# Fitting a minibinder to a Campylobacterales homeodomain protein

An exposed hydrophobic patch bordered by charged and polar side chains poses a double problem: a binder has to cover the nonpolar surface without stranding the polar groups beside it. Here that surface belongs to a homeodomain phBC6A51-type domain-containing protein from Campylobacterales, and its partner is a 63-residue minibinder with three helices.

Target sequence, possibly a single domain: MNNKEFCEKLNISEPTLYNWKRDKPLLYKIVMEYKNNNLDKNKDLSEIDELLKYFNDLSILEKEYYLSEIKAKVLKRKIENKE

Starting binder: SPGNKPIPIEVFIDVVKKFEKMPPKEITPRILLLIMISTLKEHGENVNDYRLYMLRFVRREFQ

Predicted structure:
């Protein structure tokens, strides 16, 4: 579905949708992501399935280690972004 | 693949309309998931059919 079709269903103009890129960036990203996901439907599922396959094959101790590492990286990124 | 059913367009339109009414700073990935779940339920959908599809939006927003 293209931008014109989305605007018609939303009852807005295409300039209104374009202005969301500036004014409501997350909303704009959601609309664009929905369009892309419908065109490229199994890509992200494949990545999730691959992650679960390898993660589920880990021992309990390995799972705990890698979960802790992931949490630490996320926290580090949040600390660096508080400025 | 169970749980990767695409969000129906009618549901997604209602999700976007709900977000359009919200202040932009309150729109977060967590709120996106909650609104999608709520809207699926309003349309009589089984939320579990869409679980993996919805997670794609959250992961995209963190990249």
């Amino acid at each position: 579905m293209n931008n014109k079709e989305f605007c018609e269903k939303l009852n807005i103009s295409e300039p209104t949708l374009y202005n969301w890129k500036r004014d409501k960036p997350l909303l704009y990203k959601i609309v664009m992501e929905y369009k892309n996901n419908n065109l490229d439907k199994n890509k992200d599922l494949s990545e999730i399935d691959e992650l679960l396959k390898y993660f589920n094959d880990l021992s309990i101790l390995e799972k705990e280690y890698y979960l802790s590492e992931i949490k630490a990286k996320v926290l580090k990124r949040k600390i660096e972004n508080k400025e | 693949s169970p749980g990767n059913k695409p969000i129906p367009i009618e549901v997604f339109i209602d999700v976007v309309k709900k977000f359009e009414k919200m202040p932009p700073k309150e729109i977060t990935p967590r709120i996106l998931l909650l609104i999608m779940i709520s809207t699926l339920k309003e349309h009589g959908e089984n939320v579990n059919d869409y679980r993996l599809y919805m997670l794609r939006f959250v992961r995209r927003e963190f990249q």

All structures and binding outcomes here are predictions from a modelled interface, not measurements. Each variant is built on and compared with the incumbent, the best design so far. Residues belong to the binder unless assigned to the target.

## I9K/K17V

What follows when I9K/K17V relocates a positive charge along helix 1? Predicted binding is weaker, and the start remains the incumbent. I9 lies against target M1, F6, K9 and Y34, with a backbone hydrogen bond to that tyrosine, while K17 only grazes target K9 and L10. The variant cannot be placed reliably. A lysine beside target K9 may be unfavorable, but the replacements are not tested separately.

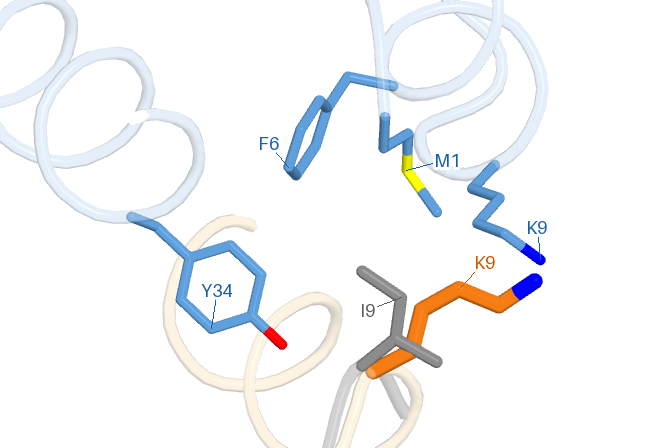
I9K is laid onto the earlier pose, with the old side chain gray, the new one orange, and target M1, F6, K9 and Y34 blue. Only one of the repeated predictions is pictured each time, with dashes for its possible hydrogen bonds; the text goes by what most predictions agree on, which may be fewer bonds.

## F12Y/R60Y

How does F12Y/R60Y fare, with tyrosines in helices 1 and 3? It underperforms in silico and is dropped. F12 nestles among target F6, I30, V31 and Y34, and R60 forms a salt bridge with target E33. No dependable pose emerges, but a buried hydroxyl at 12 or the missing charge at 60 could explain the loss.

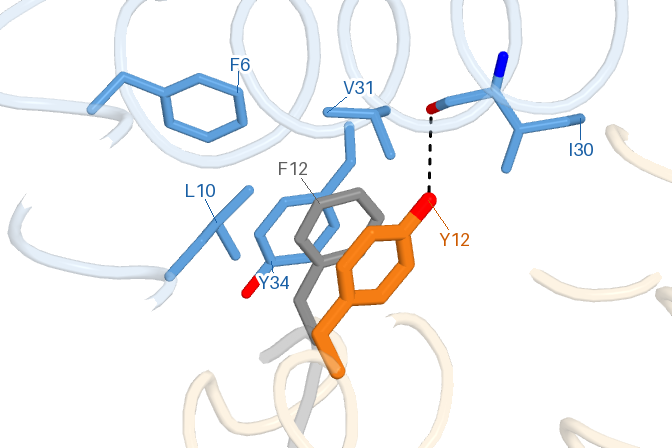
F12Y is shown with target F6, L10, I30, V31 and Y34.

## N4Y/I13W

What do the added rings of N4Y/I13W do? The modelled interface deteriorates, so neither is kept. Loop residue N4 has no lasting target contact, whereas I13 in helix 1 touches target F6, K9 and L10. Tryptophan may fit poorly there, although the variant's placement is too uncertain to tell.

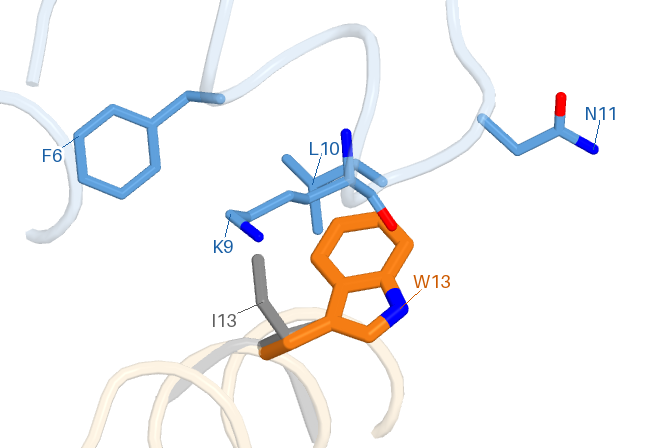
I13W is overlaid on the earlier pose beside target F6, K9, L10 and N11.

## I7F/P8I

How does the loop before helix 1 respond to I7F/P8I? The variant underperforms in silico, leaving the start in place. I7 makes a backbone hydrogen bond to target Y34, which P8 just brushes. Proline restricts backbone motion, so its removal might loosen this loop, though no trustworthy pose confirms that.

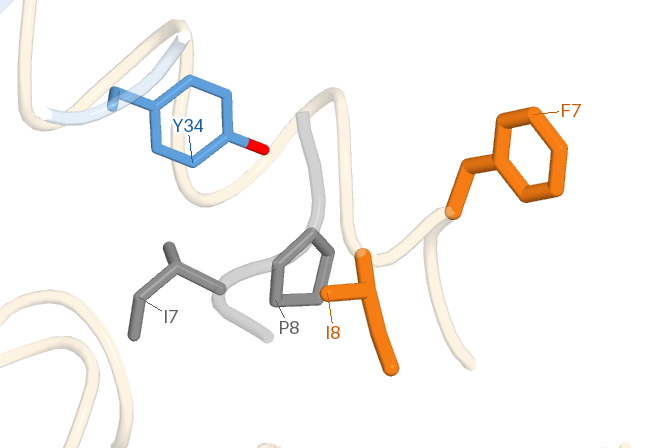
I7F/P8I is superimposed on the earlier pose near target Y34.

## I9N/F12K

What comes of making helix 1 more polar with I9N/F12K? Binding is predicted to weaken, and the pair is discarded. Both original side chains cover target F6 and Y34, and F12 also reaches target I30 and V31. The new arrangement is unresolved, but burying an amide and a charge on this surface would probably be costly.

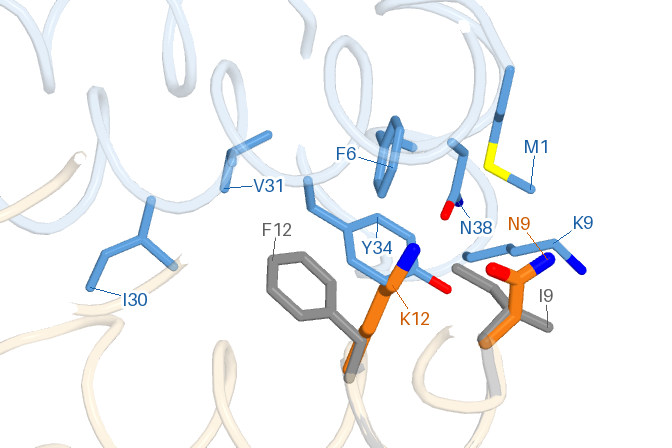
I9N/F12K is laid onto the earlier pose among target residues including F6, K9, I30, V31 and Y34.

## E20R/F57W

Where does E20R/F57W, a charge reversal plus a larger ring, lead? The modelled interface deteriorates, and the incumbent stays. E20 in helix 1 rests on target W20 and has a backbone hydrogen bond with target K24, while F57 in helix 3 meets target E33 and Y34. Without a reliable pose, repulsion from the target lysine and crowding by the new ring both remain possible.

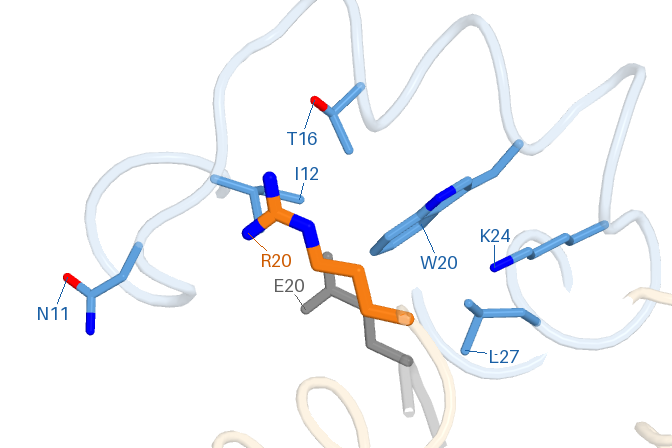
E20R appears with target N11, I12, T16, W20, K24 and L27.

## F12Q/I13V

Does F12Q/I13V, which shrinks neighboring residues in helix 1, help or hurt? Predicted binding is weaker, so the start is retained. F12 and I13 together cover target F6, K9, L10, I30, V31 and Y34. Glutamine and valine offer less nonpolar surface, a plausible cause, although their contacts cannot be assigned.

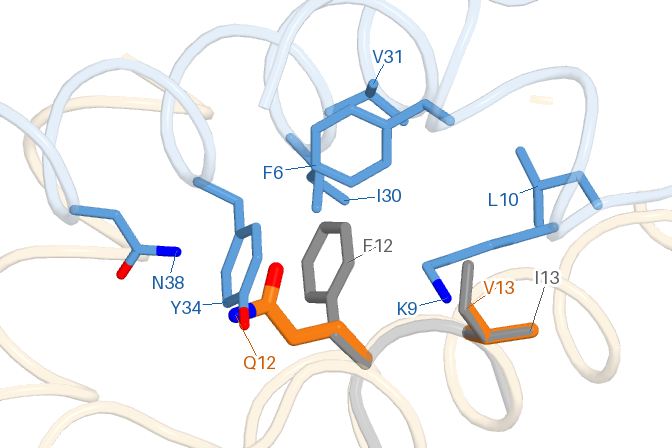
F12Q/I13V is overlaid on the earlier pose with target residues including F6, L10, I30, V31 and Y34.

## I13R/E20D

What happens when I13R/E20D adds a base and shortens an acid in helix 1? Predicted binding is stronger, and this variant becomes the incumbent.

Where I13 simply leaned on target F6, K9 and L10, R13 hydrogen bonds to the backbone of target K9 and lies along target L10 and N11. D20 preserves the contacts of E20 and adds a hydrogen bond to target W20, a salt bridge to target K24 and packing against target L27. Elsewhere, F12 gains target L10 and Y53 settles against target N38, while I9 and F12 lose target F6 and I9 loses target M1.

The shorter acid seems better placed for its partners, and arginine combines a nonpolar stem with a hydrogen-bonding tip. Either replacement, or both, could supply the gain.

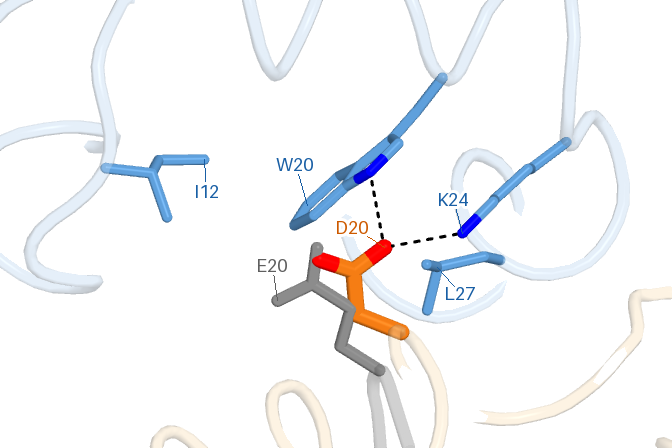
E20D is shown with target I12, W20, K24 and L27.

## D20P/F57V

How does D20P/F57V compare with this incumbent? It underperforms badly in silico and is rejected. Proline cannot reproduce the side-chain bonds of D20 to target W20 and K24, and it may distort helix 1. Valine is probably too short to span target I30, E33 and Y34 as F57 now does. Both explanations are inferences, since no convincing pose is found.

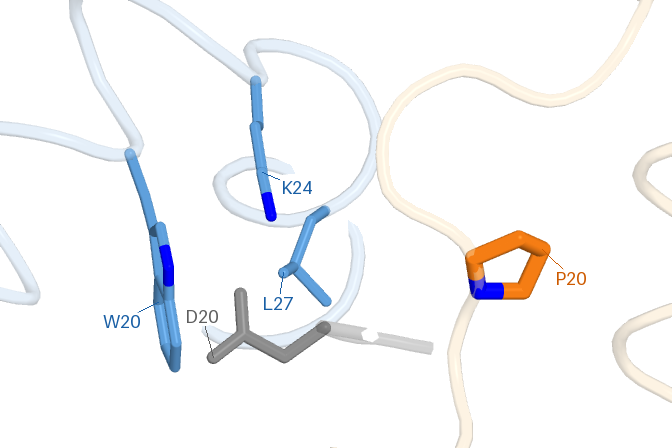
D20P is placed on the earlier pose beside target W20, K24 and L27.

## F12I/R60K

What does F12I/R60K do, keeping one position hydrophobic and the other positive? Predicted binding is much weaker, and neither replacement survives. The incumbent's F12 spans target L10, I30, V31 and Y34, while R60 pairs with target E33. The variant's geometry is uncertain, but the result suggests that shape matters at one or both positions, beyond hydrophobicity or charge.

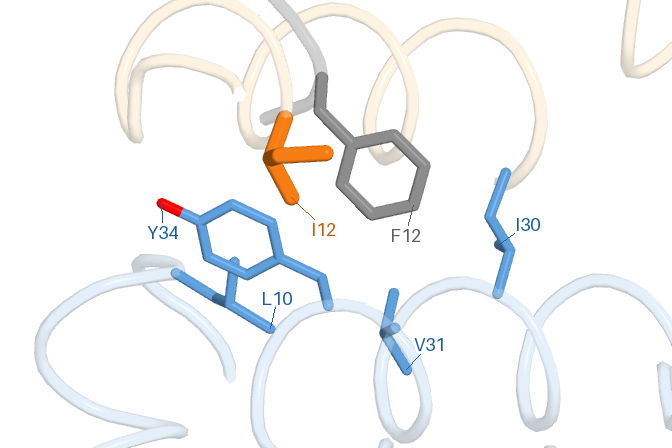
F12I is drawn with target L10, I30, V31 and Y34.

## M36F/S38K

What is the effect of M36F/S38K in helix 2? The variant outperforms the incumbent in silico and takes its place. Neither position touches the target consistently, before or after, so the contacts do not explain the gain.

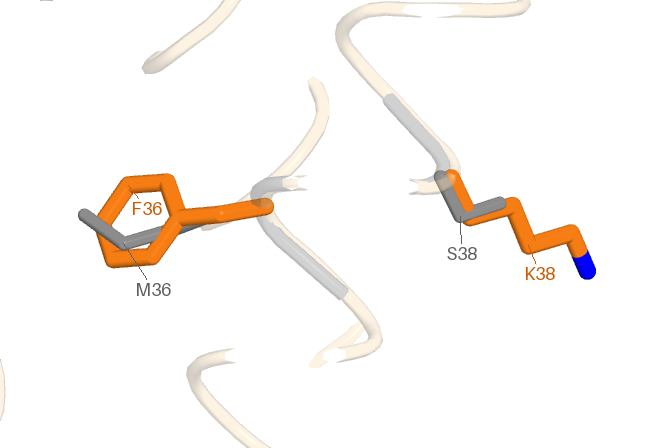
M36F/S38K is shown with no target residue close enough to draw.

## T39A

How does T39A, also in helix 2, fare? Predicted binding is essentially unchanged, and threonine stays. Neither side chain engages the target steadily. F19 picks up contacts with target L26, L27 and I30, without an evident benefit.

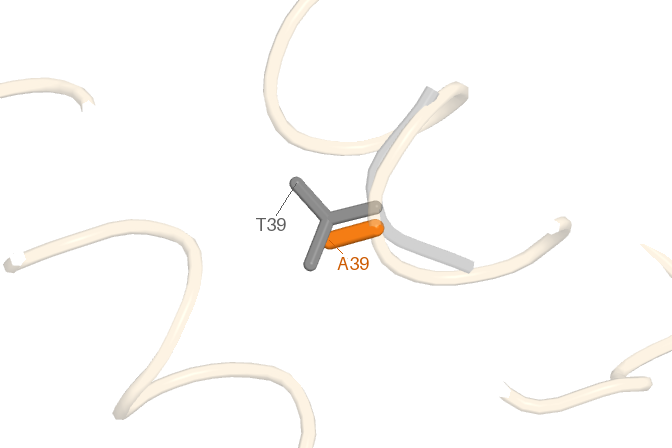
T39A appears with no target residue in drawing range.

## E61V

What results when E61V exchanges an acid in helix 3 for a small hydrophobe? The modelled interface improves, and the replacement is carried forward. E61 lies against target K29, I30 and E33, putting two negative charges close together. V61 keeps the backbone hydrogen bond to target K29 and the packing against target I30 and E33, so relief of repulsion is a likely explanation. In addition, I7 now nestles against target Y34, and R60 against target E33.

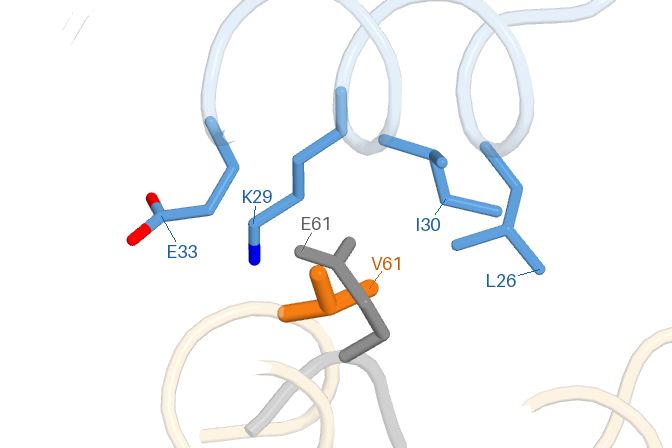
E61V is shown with target L26, K29, I30 and E33.

## I9L/K25E

Where does I9L/K25E leave the design? It performs about the same in silico and is not adopted. L9 retains contact with target K9 and the backbone hydrogen bond to target Y34, but gives up packing against that tyrosine. Loop position 25 has no steady target partner with either charge, which may be why the reversal is tolerated.

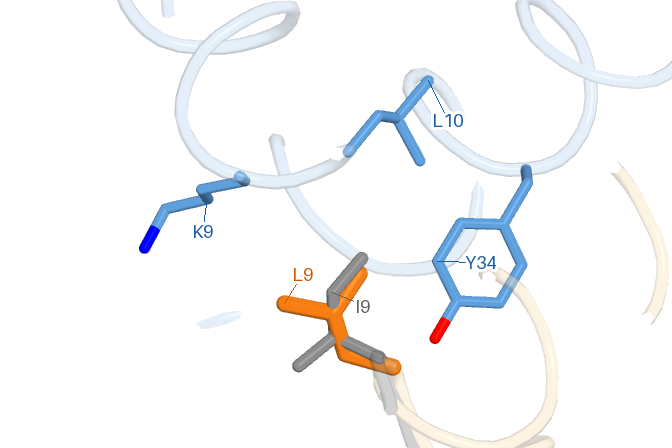
I9L is drawn beside target K9, L10 and Y34.

## F12W/R60K

How does F12W/R60K, pairing a larger ring with lysine, turn out? The modelled interface deteriorates sharply, and the incumbent holds. W12 touches target I30 and Y34 but misses target L10 and V31, which F12 reaches. K60 still lies against target E33 but loses the salt bridge, instead hydrogen bonding to target N37 and approaching the like charge of target K41. I7 also stops packing against target Y34. Both replacements look unfavorable, and their shares cannot be separated.

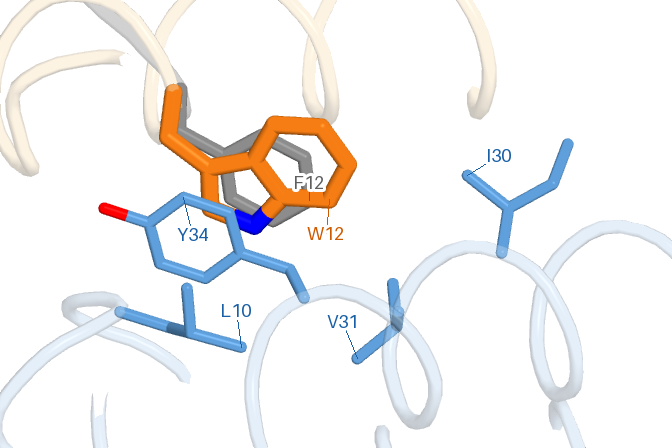
F12W appears with target L10, I30, V31 and Y34.

## I9L/I27E

What about I9L/I27E, which combines leucine in helix 1 with a loop acid? Predicted binding stays about level, so the incumbent remains. L9 again loses packing against target Y34 while keeping the backbone bond. E27 touches target L26 as I27 does, perhaps through its nonpolar stem. D20 loses its contacts with target W20 while F19 gains target L26, L27 and I30, changes that may offset each other.

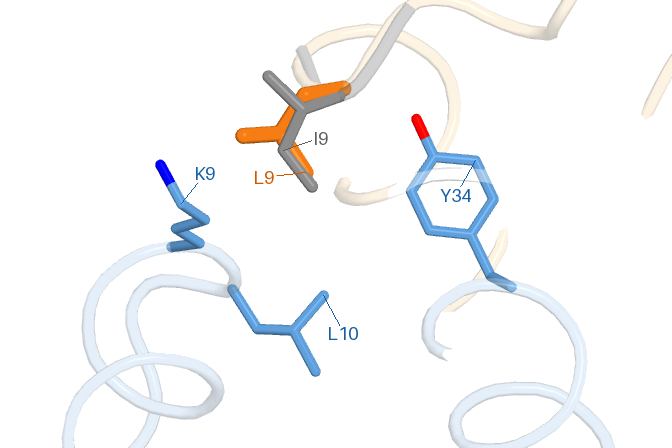
I9L is shown near target K9, L10 and Y34.

## I7N/F57T

What follows from the polar replacements I7N/F57T? Predicted binding is far weaker, and both are dropped. N7 loses the hold that I7 has on target Y34. T57 keeps target E33 but not the contacts of F57 with target I30 and Y34. The binder shifts, breaking the hydrogen bonds from I9 to target Y34 and from Y53 to target N38. V61 trades packing against target E33 for target K29, and F19 reaches target I30. Uncovering the target tyrosine from both the loop and helix 3 plausibly unseats the binder.

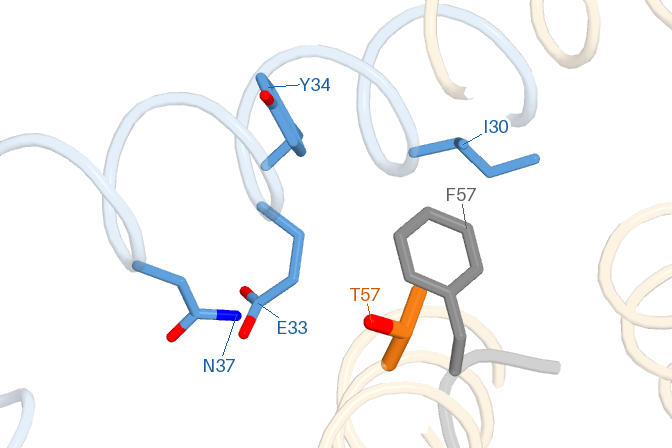
F57T is drawn with target I30, E33, Y34 and N37.

## P6R/Y53H

How does P6R/Y53H, in the opening loop and helix 3, compare? The modelled interface is about as good as before, and the incumbent is kept. Position 6 merely skims target N38 with either side chain. Y53 touches and hydrogen bonds to target N38, whereas H53 only brushes target N37, suggesting that this bond is dispensable here.

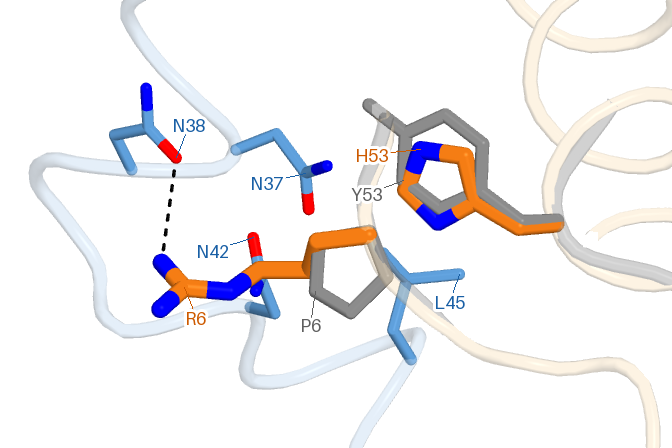
P6R/Y53H is shown with the old binder laid onto the new pose, near target N37, N38, N42 and L45.

## The design with I13R/E20D/M36F/S38K/E61V

The best design overall carries these five replacements. Its predicted binding is far stronger than that of the start, and its interface is modelled with confidence.

Final binder: SPGNKPIPIEVFRDVVKKFDKMPPKEITPRILLLIFIKTLKEHGENVNDYRLYMLRFVRRVFQ

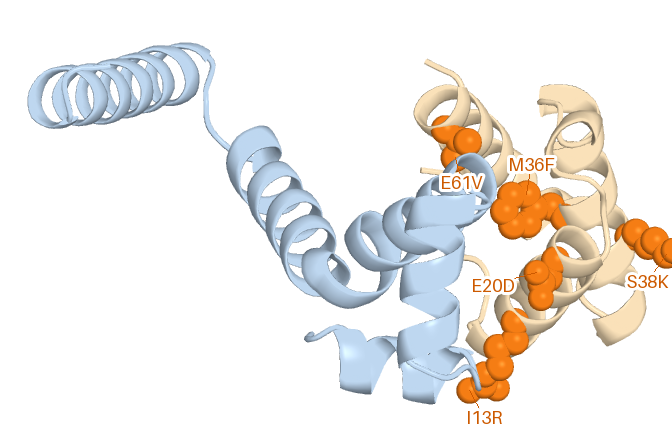
The final complex shows the target in pale blue and the binder in pale orange, with side chains that differ from the start as orange spheres.

## What this target wants from a binder

The predictions favor a hydrophobic center over target L10, I30, V31 and Y34, built on phenylalanines at binder positions 12 and 57 and supported by I7, I9, V16 and L32. Every variant that replaces either phenylalanine underperforms, although each carries a second replacement. Position 9 accepts isoleucine or leucine, both of which preserve the backbone hydrogen bond to target Y34.

Around that center, the models favor matched polar groups: R13 toward the backbone of target K9, D20 toward target W20 and K24, and R60 toward target E33. At 61, beside the same target acid, valine is preferred to glutamate. F36 and K38 help as a pair for reasons the contacts do not reveal, while positions 6, 25, 27, 39 and 53 tolerate the replacements tried.

The predictions argue against putting polar groups in the center, uncovering target Y34 or placing like charges together. They also caution against assuming that a similar side chain will serve equally well at 12, 57 or 60.